The binder covers a mixed surface on Immunity protein 44: a cluster of phenylalanines, a loop rich in lysine and arginine, and neighbouring strands and helices dotted with acidic residues. It is an 85-residue minibinder that meets this surface mainly through its first and third helices.

Target sequence: MNLGLAIYASREVTTDSIIELSNELKEHYDTIDFGKGIQSVSIGIICVSKNFEPFFKQRKPKYTKDKKETEIDGIKITIEKAFEYDCKIVFEQYQEADSLGKKQLLAAEILKTTKEIFEKKKINDFKENKFVEDLEIYFKNQGYLQETLT

Starting binder: MSKELYKFIKELGKLNEKVNELYEKSDTEKPEKIKKKAKKYLKKMEKLEEKYKKMDNPDVSEYDKKGVLMLMKYIKYDLRKMLII

The predicted pose of the binder on its target:
Amino acid sequence: MNLGLAIYASREVTTDSIIELSNELKEHYDTIDFGKGIQSVSIGIICVSKNFEPFFKQRKPKYTKDKKETEIDGIKITIEKAFEYDCKIVFEQYQEADSLGKKQLLAAEILKTTKEIFEKKKINDFKENKFVEDLEIYFKNQGYLQETLT
Amino acid sequence: MSKELYKFIKELGKLNEKVNELYEKSDTEKPEKIKKKAKKYLKKMEKLEEKYKKMDNPDVSEYDKKGVLMLMKYIKYDLRKMLII
Repeated sequence: MNLGLAIYASREVTTDSIIELSNELKEHYDTIDFGKGIQSVSIGIICVSKNFEPFFKQRKPKYTKDKKETEIDGIKITIEKAFEYDCKIVFEQYQEADSLGKKQLLAAEILKTTKEIFEKKKINDFKENKFVEDLEIYFKNQGYLQETLT
Repeated sequence: MSKELYKFIKELGKLNEKVNELYEKSDTEKPEKIKKKAKKYLKKMEKLEEKYKKMDNPDVSEYDKKGVLMLMKYIKYDLRKMLII
């Protein structure tokens, strides 16, 4: 296993589209080597209402290099070389989209946020450019990135 | 949007910014200092929740109501994680 990647959201937001996308990315990245600087990537989905979106800022990305105990949903876990960040989704748009549209909204925001983060953040022994390029290619091949040429 | 809802949105946004700053510092500052601030912000969240529940605003859509509740749950979840470090 080379890179553990997962997408998560609160119970009220979690849908089949999020679960499917998370499983797709987990399988895709399990076999790709980006270096040993990051062992896991956790992407949180935060849904905000249209009226609140301009006033809400998600957390800054967080890198936990050394082994650390933490807790998720009441369960103690140990993390090491873990990179965490959030993506902001407009709730009204997400709720109205069909299954493919939901994945397109998620993919667009995930890719945008990932690019912005790794333009600024460099982690030793991690191939940021390869990771971002691979993510974009994967989303394009799956049909999750819409072109605005029309 | 009404003045009451707008003020609430700004208060919630400001508190969220403070929670984000606390989260950023949570691995590098003393756990007791982080826990103390997390408890303080949770109390502020509880006050905001009570204010929101009492708000009678005809301009609030069902999506806005759900969005506010989900945002508050998200912020409280982060704060609770910081209480256990």

All structures and changes in binding here are computed, and none is measured. Each variant is built on and compared with the template, meaning the best design so far.

## Variant 1

Carrying tyrosine 74 to phenylalanine, the binder is predicted to attach about as firmly as before. In helix 3, Tyr74 lies against target Ile46 and Phe56 and hydrogen-bonds to Arg59 and Asp86. Phenylalanine keeps only the Ile46 contact, suggesting that the hydroxyl's bonds bring little net benefit. The mutation is not kept.

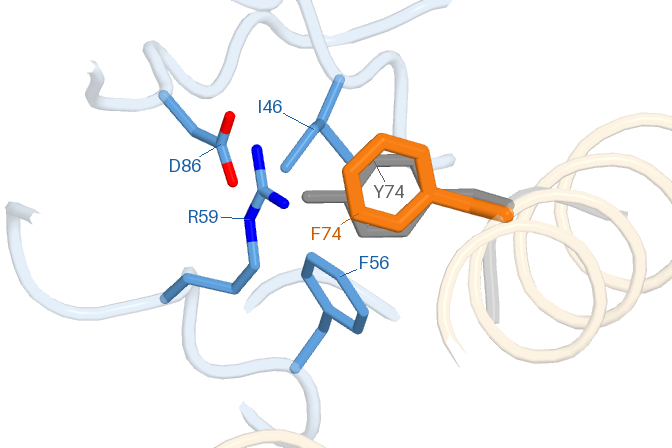
Tyrosine 74 to phenylalanine, with the old side chain gray, the new one orange, and target Ile46, Phe56, Arg59 and Asp86 blue. Here and below, any dashes link polar atoms that lie close in one sampled model; the text follows the consensus of the predictions, so the two can differ.

## Variant 2

Incorporating tyrosine 6 to asparagine and leucine 71 to glutamate is expected to reduce affinity. In the template, Tyr6 touches target Phe55, and Leu71 sits among target Val48, Phe52 and Phe56. The variant cannot be placed reliably. Burying a charge there is probably costly, though losing the aromatic ring may also matter. The template stands.

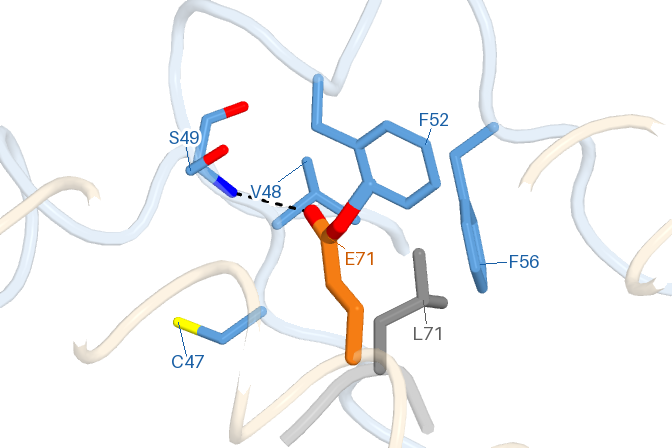
Leucine 71 to glutamate, beside target Val48, Phe52 and Phe56.

## Variant 3

Relative to the template, lysine 73 to tyrosine leaves the modelled interaction about as strong. This helix 3 position trades a salt bridge with target Glu12 for packing against Ser10, so the bridge appears replaceable. Lysine stays.

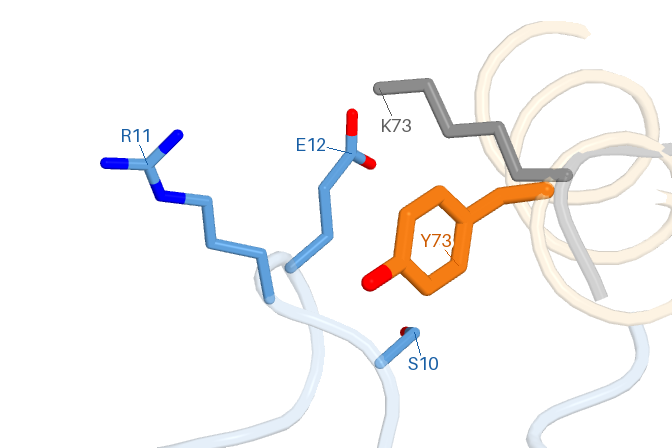
Lysine 73 to tyrosine, near target Ser10 and Glu12.

## Variant 4

Leucine 12 to methionine with tyrosine 23 to arginine: essentially no change in predicted binding. In helix 1, Met12 reaches target Phe52, where leucine had no steady contact. Arg23 replaces tyrosine's hydrogen bonds to target Arg59 and Glu84 with a Glu84 salt bridge and a bond to the Lys60 backbone, but brings positive charge near Arg59. Gains and costs may cancel, and neither mutation is kept.

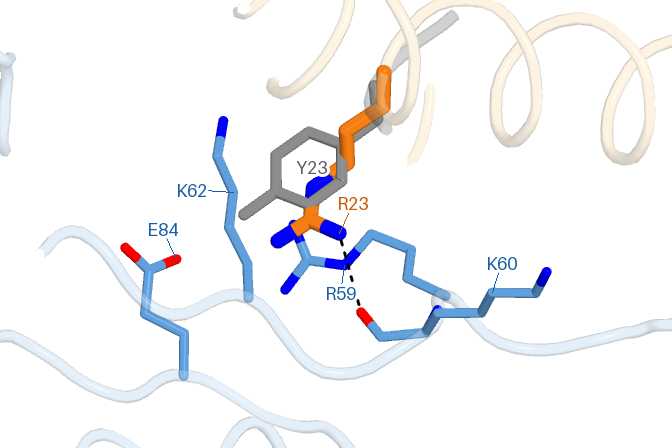
Tyrosine 23 to arginine, with target Arg59, Lys60, Lys62 and Glu84.

## Variant 5

With tyrosine 63 to glutamate and tyrosine 74 to aspartate, the binder is predicted to attach less firmly. Tyr63 rests on target Phe91, Glu92 and Gln95, a patch that Glu63 only grazes. Asp74 gives up tyrosine's contacts for a hydrogen bond to target Ser10. Lost packing and added charge near acidic residues are plausible causes. Both mutations are dropped.

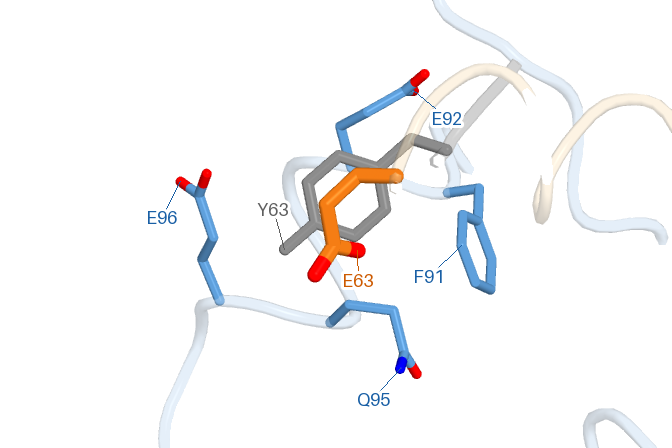
Tyrosine 63 to glutamate, near target Phe91, Glu92 and Gln95.

## Variant 6

Incorporating aspartate 64 to leucine and tyrosine 74 to phenylalanine lowers computed affinity, with no reliable placement of the binder. Leucine cannot make Asp64's hydrogen bonds to target Ser49 and Asn51. Since Phe74 alone is neutral, the cost probably comes from Leu64 or from the pairing. The template is unchanged.

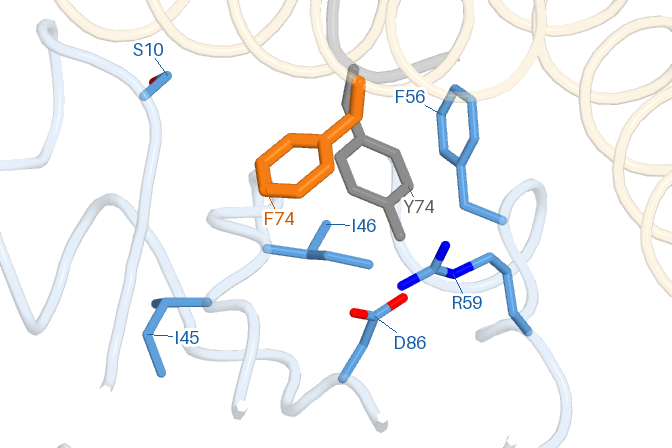
Tyrosine 74 to phenylalanine, among target Ile46, Phe56, Arg59 and Asp86.

## Variant 7

Against the template, aspartate 64 to leucine with glycine 67 to serine makes the predicted interaction neither stronger nor weaker. Leu64 leans on target Ser49 and Phe52, while Ser67 touches target Val48 and Phe52 and hydrogen-bonds to the Ser49 backbone. Serine may compensate for aspartate's lost bonds. Neither mutation carries forward.

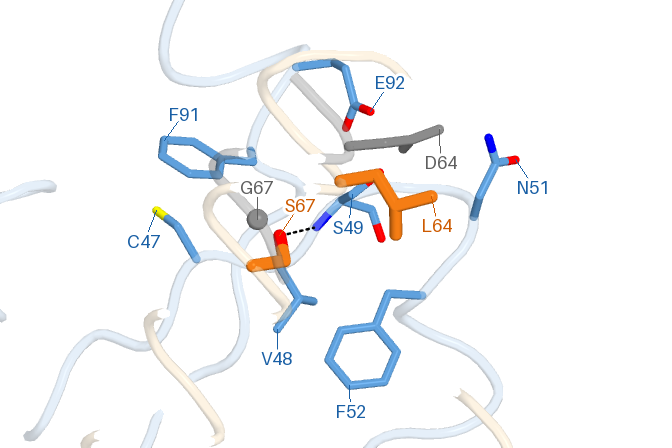
Aspartate 64 to leucine and glycine 67 to serine, with target Val48, Ser49, Asn51 and Phe52.

## Variant 8

Aspartate 64 to glutamate with leucine 71 to isoleucine: a predicted improvement on the template. Ile71 meets the same target residues as leucine, Val48, Phe52 and Phe56. Glu64 loses the hydrogen bonds to target Ser49 and Asn51, and binder Lys66 gains contact with target Glu12. These contacts do not readily explain the gain. Both mutations enter the template.

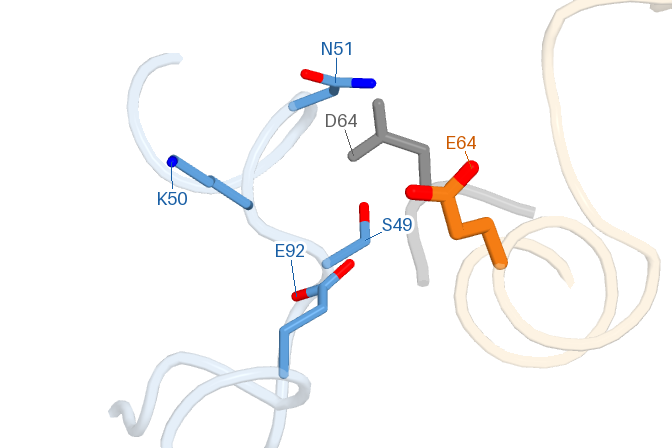
Aspartate 64 to glutamate, near target Ser49, Asn51 and Glu92.

## Variant 9

Carrying tyrosine 23 to arginine, the binder is expected to attach more firmly. Arginine keeps the packing against target Arg59 and Lys62, adding a Glu84 salt bridge and a hydrogen bond to the Lys60 backbone. These may outweigh repulsion from Arg59. The same bonds bring no gain in variant 4, so the residues at binder positions 12, 64 or 71 apparently matter too. Arg23 is kept.

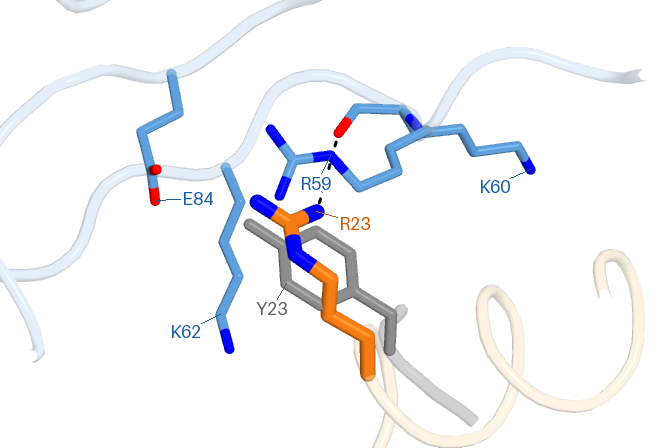
Tyrosine 23 to arginine, beside target Arg59, Lys60, Lys62 and Glu84.

## Variant 10

Incorporating isoleucine 9 to valine and methionine 70 to asparagine reduces predicted affinity. Val9 still meets target Phe52 and Phe55 but loses Asn51, while Asn70 keeps target Ser10 but loses Ala9. Both mutations remove nonpolar bulk, and either could be responsible. Neither is adopted.

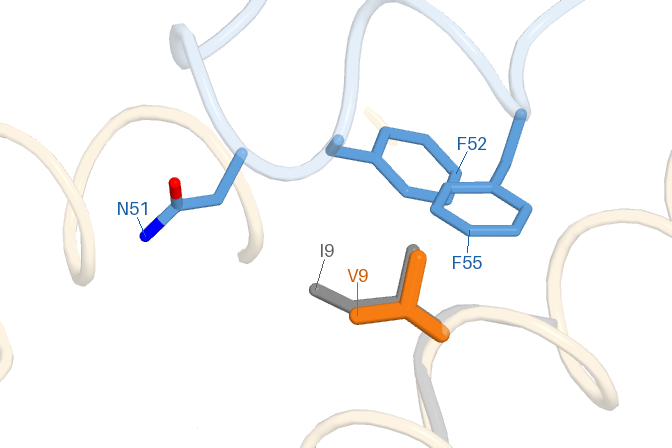
Isoleucine 9 to valine, with target Asn51, Phe52 and Phe55.

## Variant 11

Relative to the template, asparagine 20 to serine strengthens the modelled interaction. The shorter side chain stays against target Arg59, but its hydrogen bond moves from the backbone of Lys57 to that of Lys60. The binder shifts, bringing its Met1 and Leu5 onto target Phe52 and its Ile9 onto Phe56. Despite some lost contacts, this reseating of helix 1 may explain the gain. Ser20 joins the template.

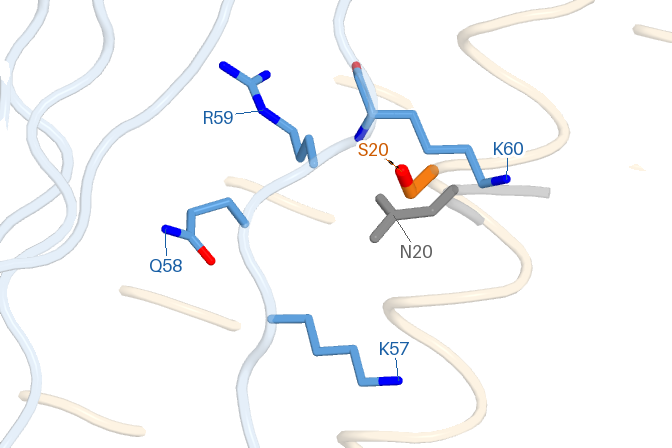
Asparagine 20 to serine, along target Lys57, Arg59 and Lys60.

## Variant 12

Isoleucine 84 to asparagine with isoleucine 85 to glutamate: no appreciable change in computed binding. Binder position 84 loosens its contact with target Glu71, and position 85 only brushes the target before and after. The binder's C-terminus seems to contribute little, and the template stays.

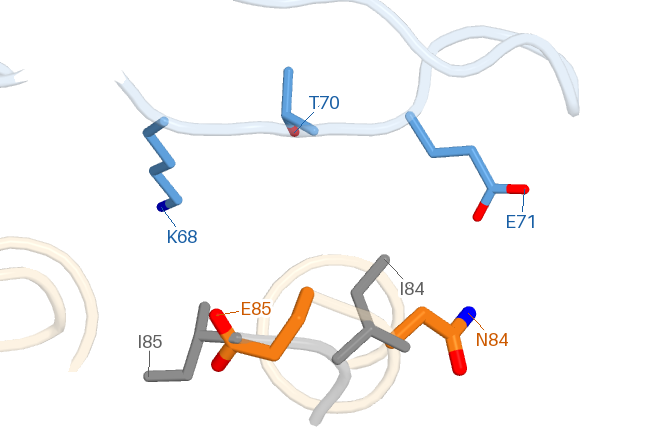
Isoleucine 84 to asparagine and isoleucine 85 to glutamate, near target Lys68, Thr70 and Glu71.

## Variant 13

With glycine 13 to serine and glutamate 64 to asparagine, the binder is predicted to attach far less firmly. In the current template Glu64 hydrogen-bonds to target Ser49 and Asn51, which Asn64 scarcely reaches. Ser13 bonds to the backbone of target Phe55, but binder Ile9 and Lys10 lose target Phe56 and Phe55, respectively. Crowding at position 13 or the lost bonds could be responsible. Both mutations are dropped.

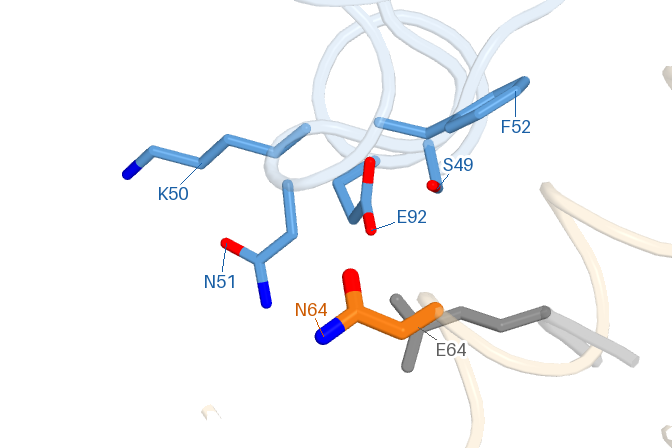
Glutamate 64 to asparagine, with target Ser49, Asn51 and Glu92.

## Variant 14

Incorporating arginine 23 to lysine sharply reduces predicted affinity. Lysine keeps the salt bridge to target Glu84 but loses the Lys60 backbone bond and Arg59 packing, and helix 1 rearranges on the target's phenylalanines. Charge alone seems insufficient without arginine's broad, hydrogen-bonding guanidinium group. Arg23 stays.

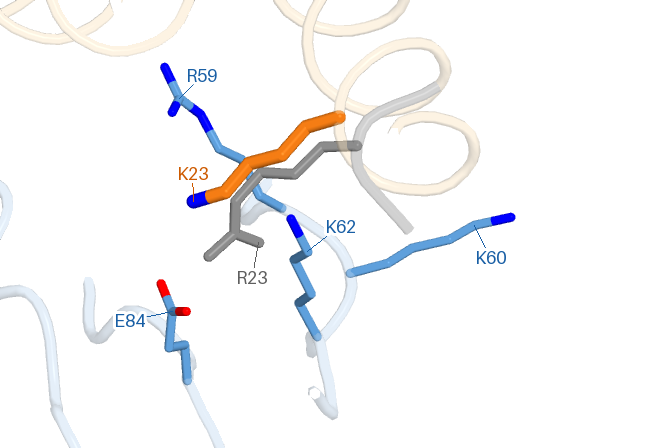
Arginine 23 to lysine, among target Arg59, Lys60, Lys62 and Glu84.

## Variant 15

Compared with the template, tyrosine 63 to asparagine weakens the computed interaction. Asn63 still touches target Phe91 but not Glu12, which also loses its salt bridge to binder Lys66. A ring probably fills this site better than a small amide. Tyrosine remains.

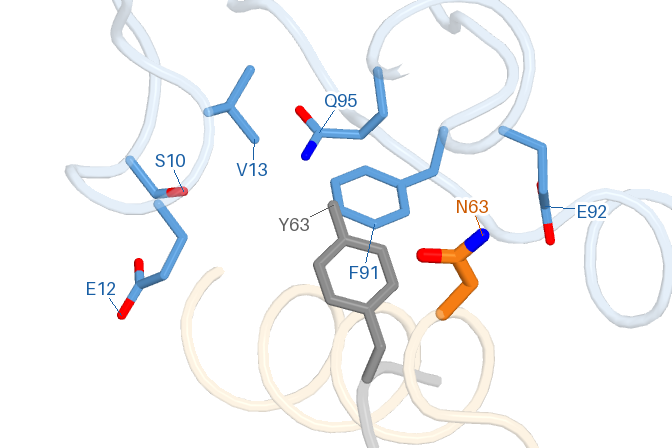
Tyrosine 63 to asparagine, near target Glu12 and Phe91.

## Variant 16

Arginine 23 to tryptophan: a large predicted regression from the template. Tryptophan lies against target Arg59 and Lys62 but makes neither the Glu84 salt bridge nor the Lys60 backbone bond. Bulk apparently cannot replace those polar contacts, and arginine is retained.

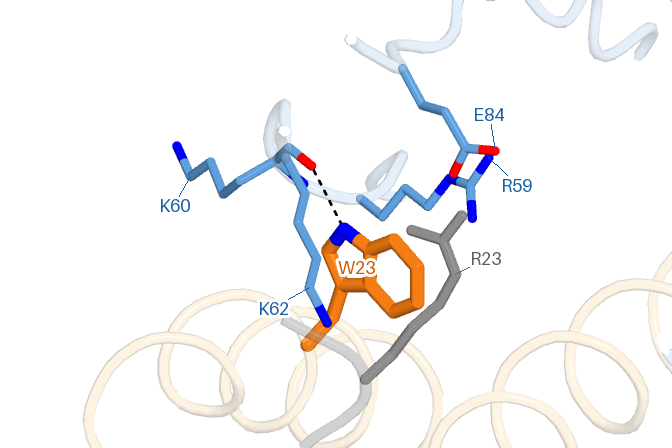
Arginine 23 to tryptophan, with target Arg59, Lys60, Lys62 and Glu84.

## Variant 17

Carrying leucine 5 to isoleucine, the binder is expected to hold about as firmly. Either side chain rests on target Phe52, suggesting that this spot early in helix 1 tolerates both nonpolar shapes. The template keeps leucine.

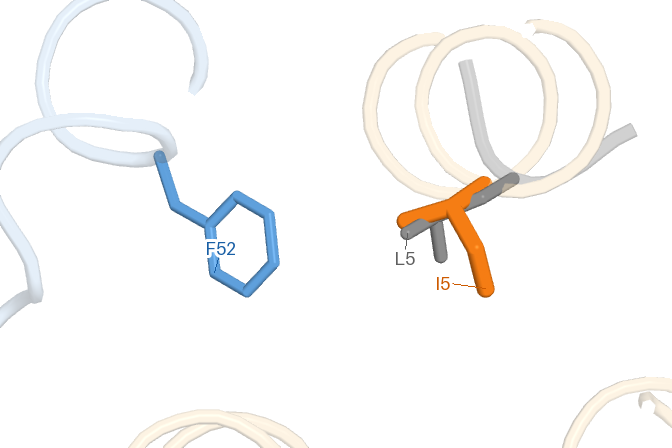
Leucine 5 to isoleucine, beside target Phe52.

## Variant 18

Incorporating tyrosine 63 to histidine leaves predicted affinity about the same. Histidine maintains contact with target Phe91 and adds a hydrogen bond to Glu92. Set beside the asparagine result, this supports a preference for a ring. The template is unchanged.

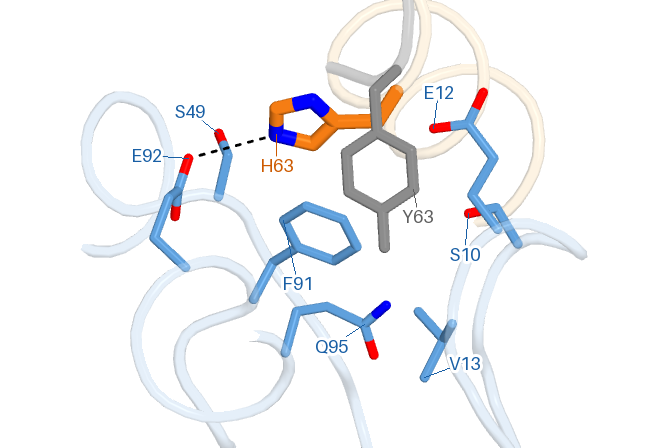
Tyrosine 63 to histidine, near target Phe91 and Glu92.

## Variant 19

Relative to the template, glutamate 64 to aspartate with tyrosine 74 to leucine makes the modelled interaction stronger. Asp64 keeps the bond to target Ser49, loses Asn51 and gains contact with Phe52. Tyr74, by now bonded to the backbone of target Ile7 and touching Tyr8, gives way to a leucine against target Arg59. Binder Lys66 and Met70 gain target Phe91 and Cys47, respectively, so helix 3 may sit better. Neither mutation can be credited alone, and both are kept.

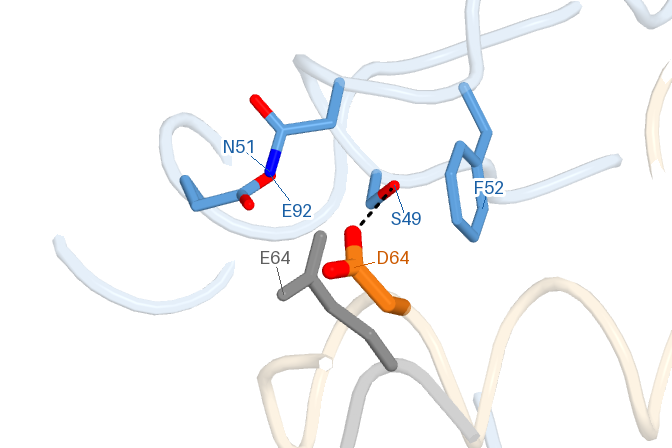
Glutamate 64 to aspartate, with target Ser49, Asn51, Phe52 and Glu92.

## The resulting design

Variant 19 is the best overall, with a confidently modelled interface and far better predicted binding than the start. It carries asparagine 20 to serine, tyrosine 23 to arginine, leucine 71 to isoleucine and tyrosine 74 to leucine, while position 64 is back to aspartate.

Final binder: MSKELYKFIKELGKLNEKVSELREKSDTEKPEKIKKKAKKYLKKMEKLEEKYKKMDNPDVSEYDKKGVLMIMKLIKYDLRKMLII

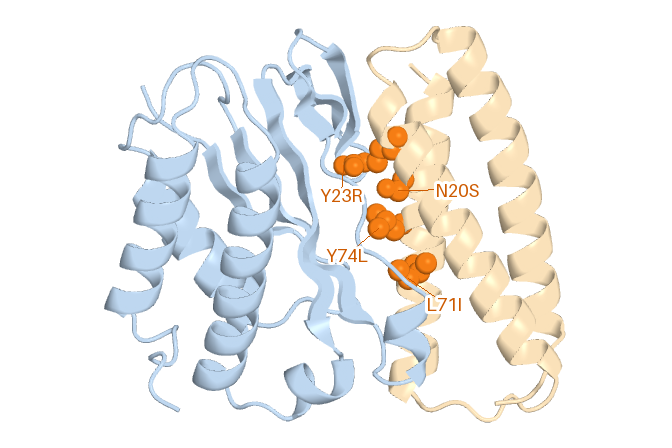
The final complex, with the target pale blue, the binder pale orange and side chains that differ from the start as orange spheres.

## What the target wants

The predictions favor nonpolar cover for target Phe52, Phe55 and Phe56, supplied by binder residues including Leu5, Tyr6, Ile9, Val68 and Ile71. Along the basic loop they favor a small serine at binder position 20 and arginine at 23, both bonding to the backbone of target Lys60, with the arginine also pairing with target Glu84.

On binder helix 3, they favor a ring at position 63 against target Phe91, and a hydrogen-bonding side chain such as Asp64 near target Ser49. Position 74 needs no hydroxyl and accepts a nonpolar residue, while 73, 84 and 85 tolerate the changes tried.

The clearest things to avoid are lysine or tryptophan at 23 and asparagine at 63. Paired mutations also caution, less specifically, against acids at 63, 71 or 74, smaller side chains at 6, 9 or 70, serine at 13 with asparagine at 64, and leucine at 64 with phenylalanine at 74.